The starting design is a nanobody modelled against a largely helical face of FlgC, a rod protein of the bacterial flagellar basal body.

Target: MGFLDGMDISASGLTAQRLRMDVISDNIANIDTTRTESGDPYKRKYVVLQERPNNFSDILGSSLLSKTAGGVVVSEIGEDASQGELVYDPSNPDANQDGYVEMPNVDITQEMVDMISAYRSYEANVTSFNAYKEMAVKTLEIGK

Starting nanobody: EVQLVESGGGLVQAGGSLRLSCVASGITGSLPFLAWYRQPPGNERDWVATILPFIIRYADSVKGRFTVSRDNAKNTLYLQMNSLEPEDTATYYCWDFERNIWGQGTLVTVSS

Folding the sequences together gives this model.
Amino acid sequence: MGFLDGMDISASGLTAQRLRMDVISDNIANIDTTRTESGDPYKRKYVVLQERPNNFSDILGSSLLSKTAGGVVVSEIGEDASQGELVYDPSNPDANQDGYVEMPNVDITQEMVDMISAYRSYEANVTSFNAYKEMAVKTLEIGK
Amino acid sequence: EVQLVESGGGLVQAGGSLRLSCVASGITGSLPFLAWYRQPPGNERDWVATILPFIIRYADSVKGRFTVSRDNAKNTLYLQMNSLEPEDTATYYCWDFERNIWGQGTLVTVSS
């Protein structure tokens, strides 16, 4: 694996985990959003990650390193359609005829746990990316 | 080992302001995952704010009135509470949700 391949793998991971953190933070921000622009309560969103296909050079080269993927990409942002908790609140303008409001199906504690996972993955990718960048700079300075 | 200590609670009149502090001890660096929760008398703990490395999120009930800030050099998290209402009466807790460590809480009472 060359320096540029390591930087590409780390950069794709940075983008994926940053988007994942943004989606999780949006879920947290909307935990009480009983009415979106569509008129429905907010539904939890999530990212679907997919392994990025290996580039052509990986296929042609006889790499002695791990056969790991060439990084990850976001294949889609999904939405959990499950019904949220019904809460009796007849004074709420979004309450139905029986006085119940459907809350978003977001569990704040689970979202916070997922954020830790996403951030630690992001942090690892930042560390790897900076290491590859520093090695690339050193290589150029020595005069390739 | 890691301990969180809240302070700054007290009695305040409606419309007033109060600043809470949460001081972390027993660590060798920053705590990137913190939250403020509050427990009104006789009720469950309610989420107030989540502090993440890049983003701070607030519950709708406090958005615009409460502001979180932090001083990483002192390992201190602050909650500035403005325009306080009697509904804000609660014991306020800070939480390191990566380590699952809670502070002991500081009582805020808002009189009408």

Numbering runs sequentially along each chain, not by an antibody scheme. The nanobody's CDR2 spreads across target residues including M21, S25, I28, M115 and Y119. Its CDR1 residue F33 meets target M115, I116 and Y119, while CDR3 covers M112 and I116 and pairs with R120. From the framework, W47 rests against target I28, I31 and I108, and D60 sits near the like-charged D32.

Every structure and binding effect here comes from computation, not experiment. Each step swaps nanobody residues in the working design, the best one so far.

## Step 1: F54→L

F54, in CDR2, lies against target M21, Y119 and Y122. Does leucine here weaken predicted binding?

Result: Yes, it does, and the model finds no reliable placement for the nanobody. Leucine probably cannot match an aromatic ring's broad contact with the tyrosines.

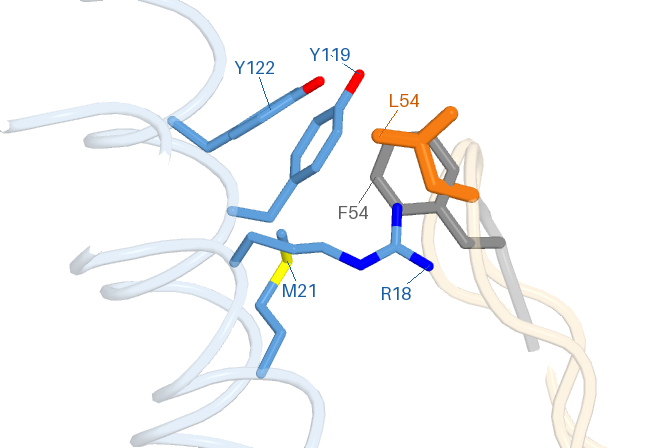
F54→L beside target R18, M21, Y119 and Y122, with the old side chain gray, the new one orange and the target's residues blue. Throughout, dashed lines are the polar contacts of just the one model drawn; a bond that most other predictions lack is treated as absent in the text.

## Step 2: F54→P/I55→T

This replaces the same ring and its neighbour I55, which touches target S25. Is the pair predicted to outperform the working design?

Result: No, it underperforms, again with an uncertain pose. Losing the ring may contribute, but the swaps cannot be separated.

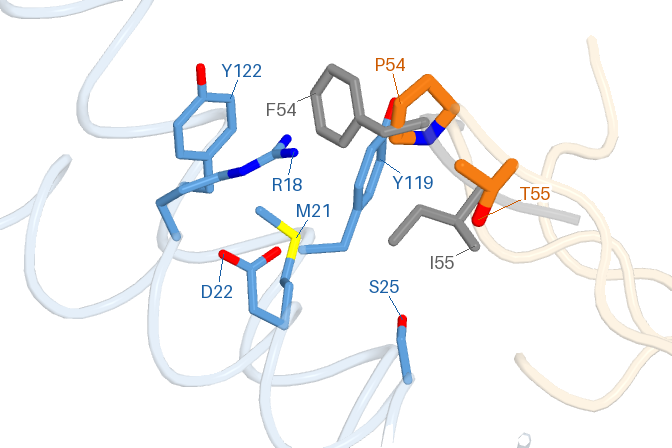
F54→P/I55→T near target M21, S25, Y119 and Y122.

## Step 3: R57→V

R57, in CDR2, hydrogen-bonds to target S25, including its backbone, and contacts I28 and A29. Does valine improve predicted binding?

Result: Yes, binding goes up, and R57→V joins the working design. The hydrogen bonds disappear, but the I28 and A29 contacts remain. A compact hydrophobic group seems to suit this patch better than a long, charged one.

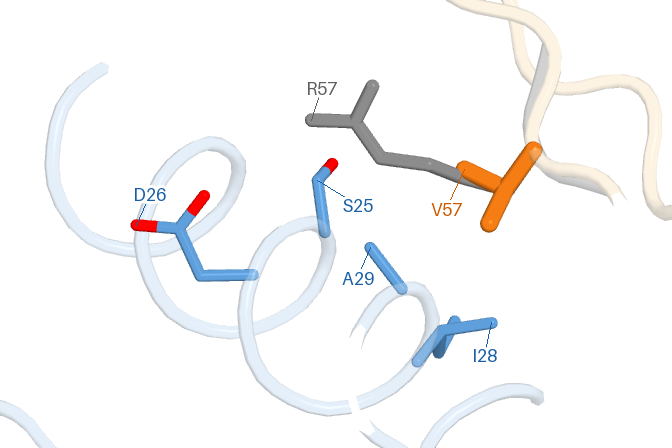
R57→V beside target S25, I28 and A29.

## Step 4: L52→F

L52, in CDR2, touches target M115. Is phenylalanine expected to bind more poorly?

Result: No, predicted binding is comparable, so leucine stays. The ring also reaches target I28 and M112, while nanobody V57 loses touch with A29. Extra bulk apparently brings no net benefit.

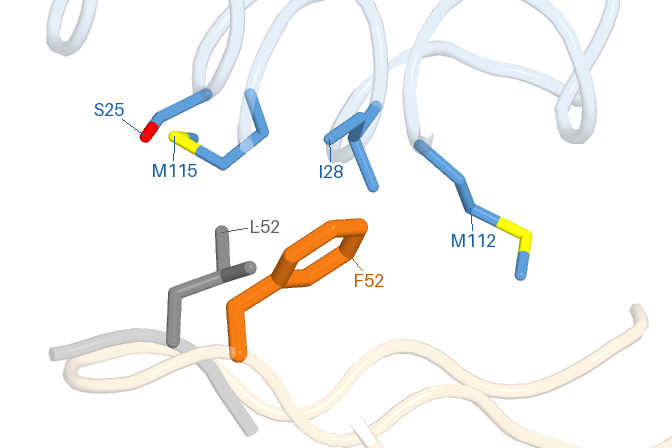
L52→F among target I28, M112 and M115.

## Step 5: E98→Y

E98, in CDR3, contacts target I116 and forms a salt bridge with R120. Does tyrosine outperform it in the prediction?

Result: No, it does far worse, and no dependable pose emerges. Removing the negative charge opposite R120 is a plausible cause.

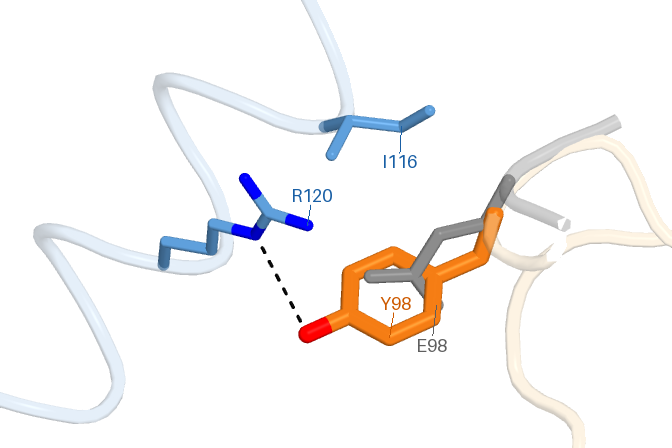
E98→Y near target I116 and R120.

## Step 6: P53→S

P53, in CDR2, rests against target Y119. Does serine raise predicted affinity?

Result: No, it falls. Serine still touches Y119, so the contacts alone don't explain this. Proline may help hold the loop's shape.

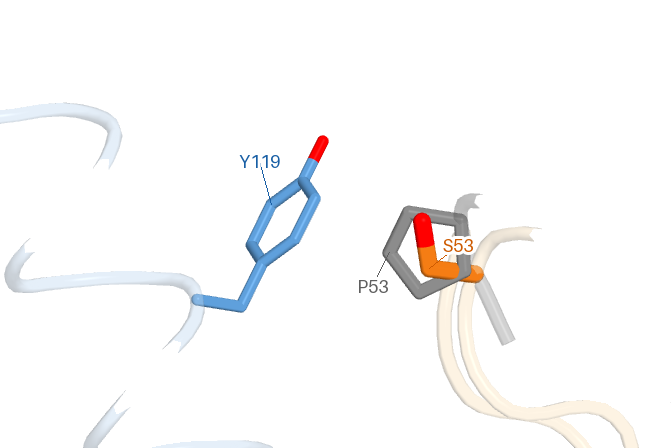
P53→S beside target Y119.

## Step 7: I55→V

Nanobody I55 leans on target S25. Does shortening it to valine hurt predicted binding?

Result: No, binding is similar, and isoleucine stays. Valine only grazes S25, and nanobody P32 loses contact with target Y119, suggesting that neither contact matters much.

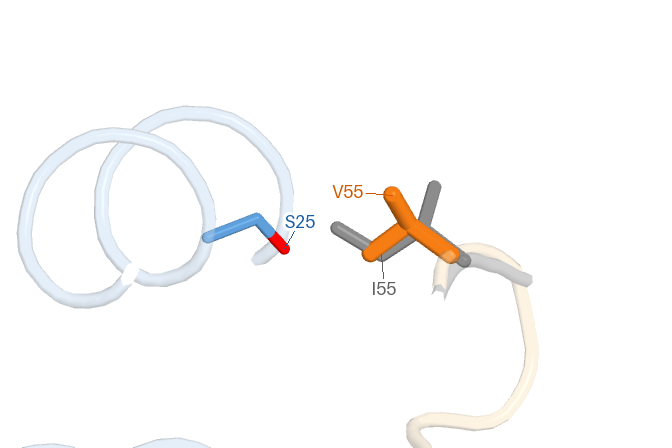
I55→V next to target S25.

## Step 8: L52→Y/A59→R

Both positions are in CDR2, where L52 meets target M115 and A59 makes no consistent contact. Is the pair predicted to beat the working design?

Result: Yes, by a wide margin, and both swaps carry forward. Y52 touches target I28 and M115 and hydrogen-bonds to the M112 backbone, while R59 forms a salt bridge with target D32. Nearby, nanobody F33 trades target M115 for R120, and F54 picks up M115. This step alone cannot assign the credit.

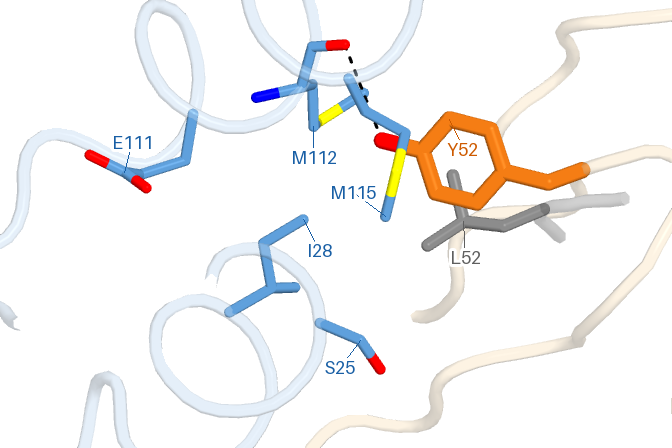
L52→Y near target I28, M112 and M115.

## Step 9: Y52→F

This removes the hydroxyl from nanobody Y52, which bonds to the target's M112 backbone. Does predicted binding improve?

Result: No, it stays about the same, and tyrosine is kept. The ring still meets I28 and M115, but the hydrogen bond goes, as does nanobody F33's contact with R120. Since phenylalanine also matched leucine earlier, step 8's gain points to R59.

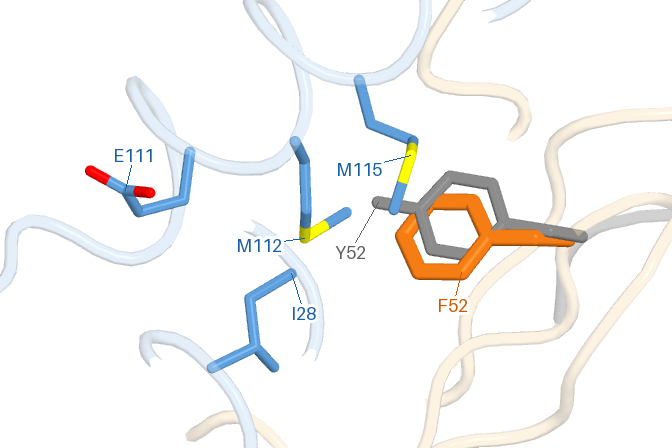
Y52→F among target I28, M112 and M115.

## Step 10: R59→N

Nanobody R59 pairs with D32 in a target loop. Is asparagine predicted to bind more weakly?

Result: Yes, far more weakly, and the pose becomes uncertain. A short, neutral side chain cannot make the salt bridge, supporting the idea that this charge pair anchors the nanobody.

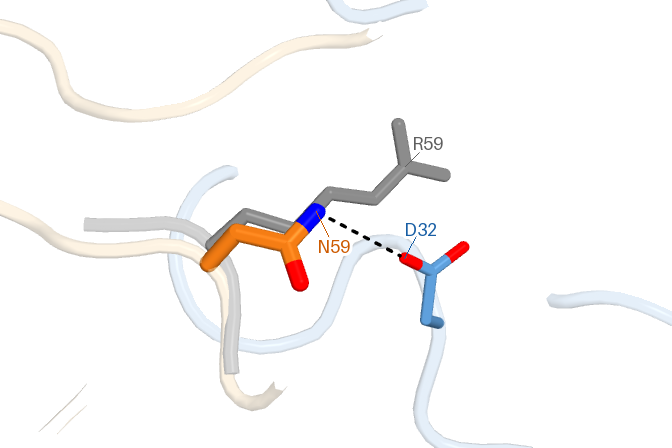
R59→N near target D32.

## Step 11: P53→I/E98→D

Nanobody P53 touches target Y119, while E98 meets I116 and pairs with R120. Do these swaps outperform the working design in the model?

Result: No, they fall far short. Both new residues keep those contacts, including the salt bridge. Elsewhere, nanobody Y52 shifts its hydrogen bond from target M112 to S25, F33 loses R120 and F54 loses M115. Either swap could be responsible.

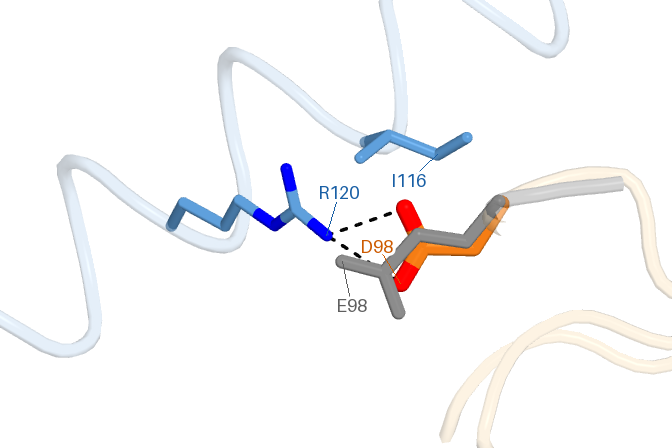
E98→D beside target I116 and R120.

## Step 12: Y52→V

Nanobody Y52 spans target I28, M115 and the M112 backbone. Does the much smaller valine improve predicted binding?

Result: Yes, and it enters the working design. V52 touches only M115, but nanobody W47 gains target M112, and F54 exchanges M115 for R18 and Y122. A small, branched side chain may let its neighbours settle more favorably.

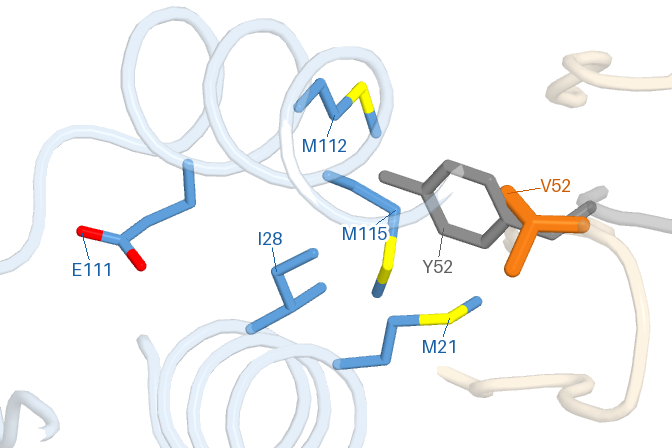
Y52→V near target I28, M112 and M115.

## Step 13: I55→L/E98→D

Nanobody I55 now contacts target M21 and S25, and E98 still meets I116 and R120. Do these conservative swaps lower predicted affinity?

Result: Yes, sharply. L55 loses M21 and just brushes S25, while D98 keeps its contacts and salt bridge. E98→D appears in both this decline and step 11's, so its shorter reach is suspect, though it is never tested alone.

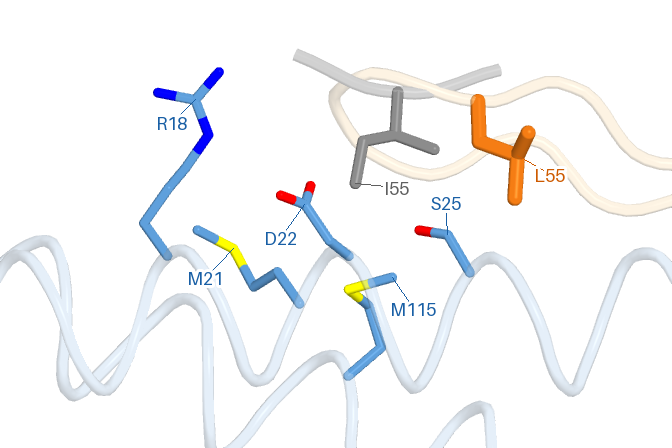
I55→L near target M21 and S25.

## Step 14: F33→Y

F33, in CDR1, sits against target I116, Y119 and R120. Is tyrosine predicted to do better?

Result: No, it does worse. Y33 keeps I116 and Y119 but loses R120, and nanobody F54 loses target M21. The added hydroxyl may disturb a close fit.

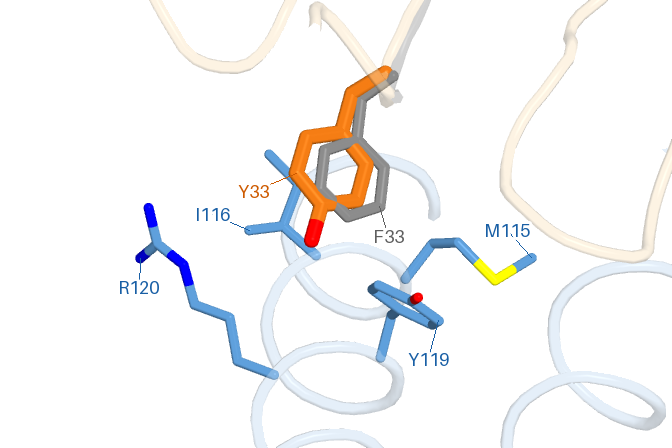
F33→Y beside target I116, Y119 and R120.

## Step 15: F97→N

F97, in CDR3, covers target M112 and I116. Does asparagine strengthen predicted binding?

Result: No, it weakens it greatly. N97 touches both residues, but the nanobody shifts: its W47 loses target I28 and M112, its F54 loses Y119, and its D60 approaches the like-charged D32. A small polar amide is probably a poor cover for this hydrophobic patch.

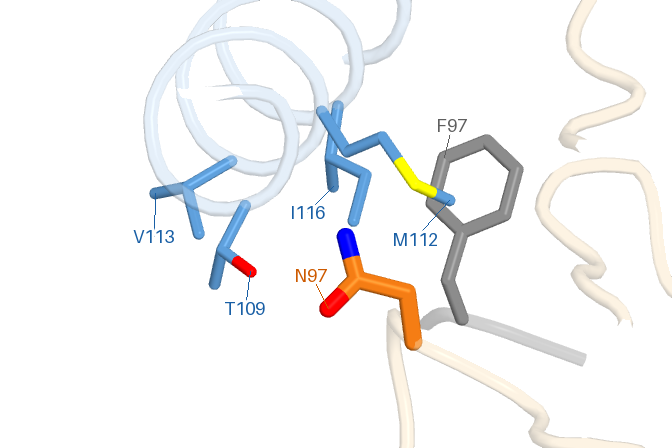
F97→N near target M112 and I116.

## Step 16: P32→L

P32, in CDR1, makes only glancing contact with target R120. Does leucine make predicted binding poorer?

Result: No, it is comparable, so proline stays. L32 reaches target Y119, but this peripheral contact seems to add little.

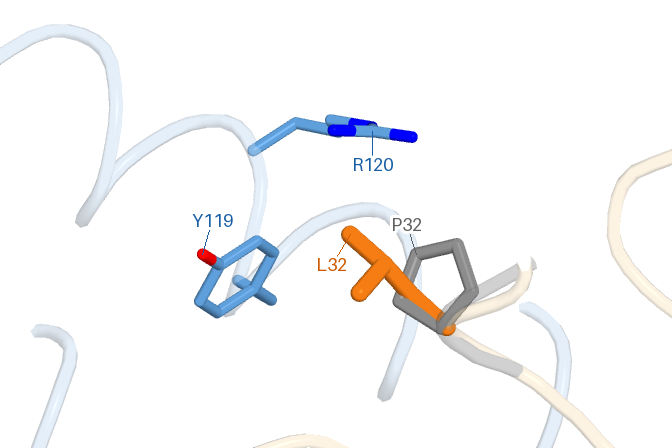
P32→L beside target Y119 and R120.

## What the target wants

The best design carries L52→V/R57→V/A59→R. It is predicted to bind far better than the starting nanobody, with a confidently modelled interface.

Final nanobody: EVQLVESGGGLVQAGGSLRLSCVASGITGSLPFLAWYRQPPGNERDWVATIVPFIIVYRDSVKGRFTVSRDNAKNTLYLQMNSLEPEDTATYYCWDFERNIWGQGTLVTVSS

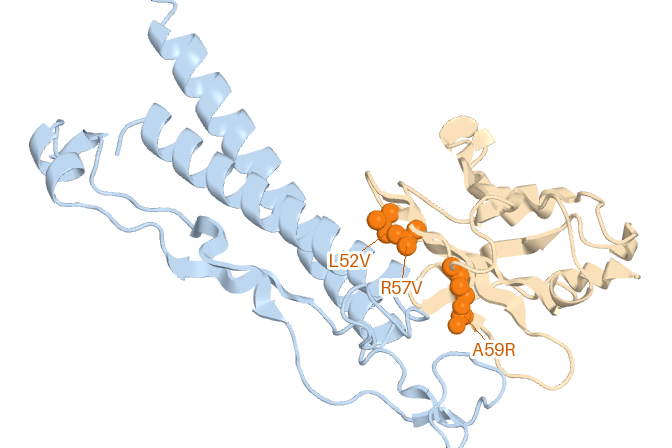
The final complex, with the target pale blue, the nanobody pale orange and side chains that differ from the start as orange spheres.

The predictions favor a hydrophobic centre flanked by two salt bridges: nanobody R59 with target D32, and nanobody E98 with target R120. The centre wants phenylalanine at nanobody positions 33, 54 and 97, covering target M112, I116, Y119 and Y122, with P53 also against Y119. Compact valines suit position 52, against target M115, and position 57, against S25, I28 and A29. Nanobody W47, T50 and W95 also contact target M112, but their importance is untested.

Nanobody positions 32 and 55 tolerate the single hydrophobic swaps tried. The predictions argue against removing either salt-bridging charge, giving up the rings at 54 or 97, adding a hydroxyl at 33 or replacing P53 with serine, and they suggest caution about shortening E98. More contacts or hydrogen bonds do not by themselves mean better predicted binding: both valine swaps give up hydrogen bonds and still come out ahead.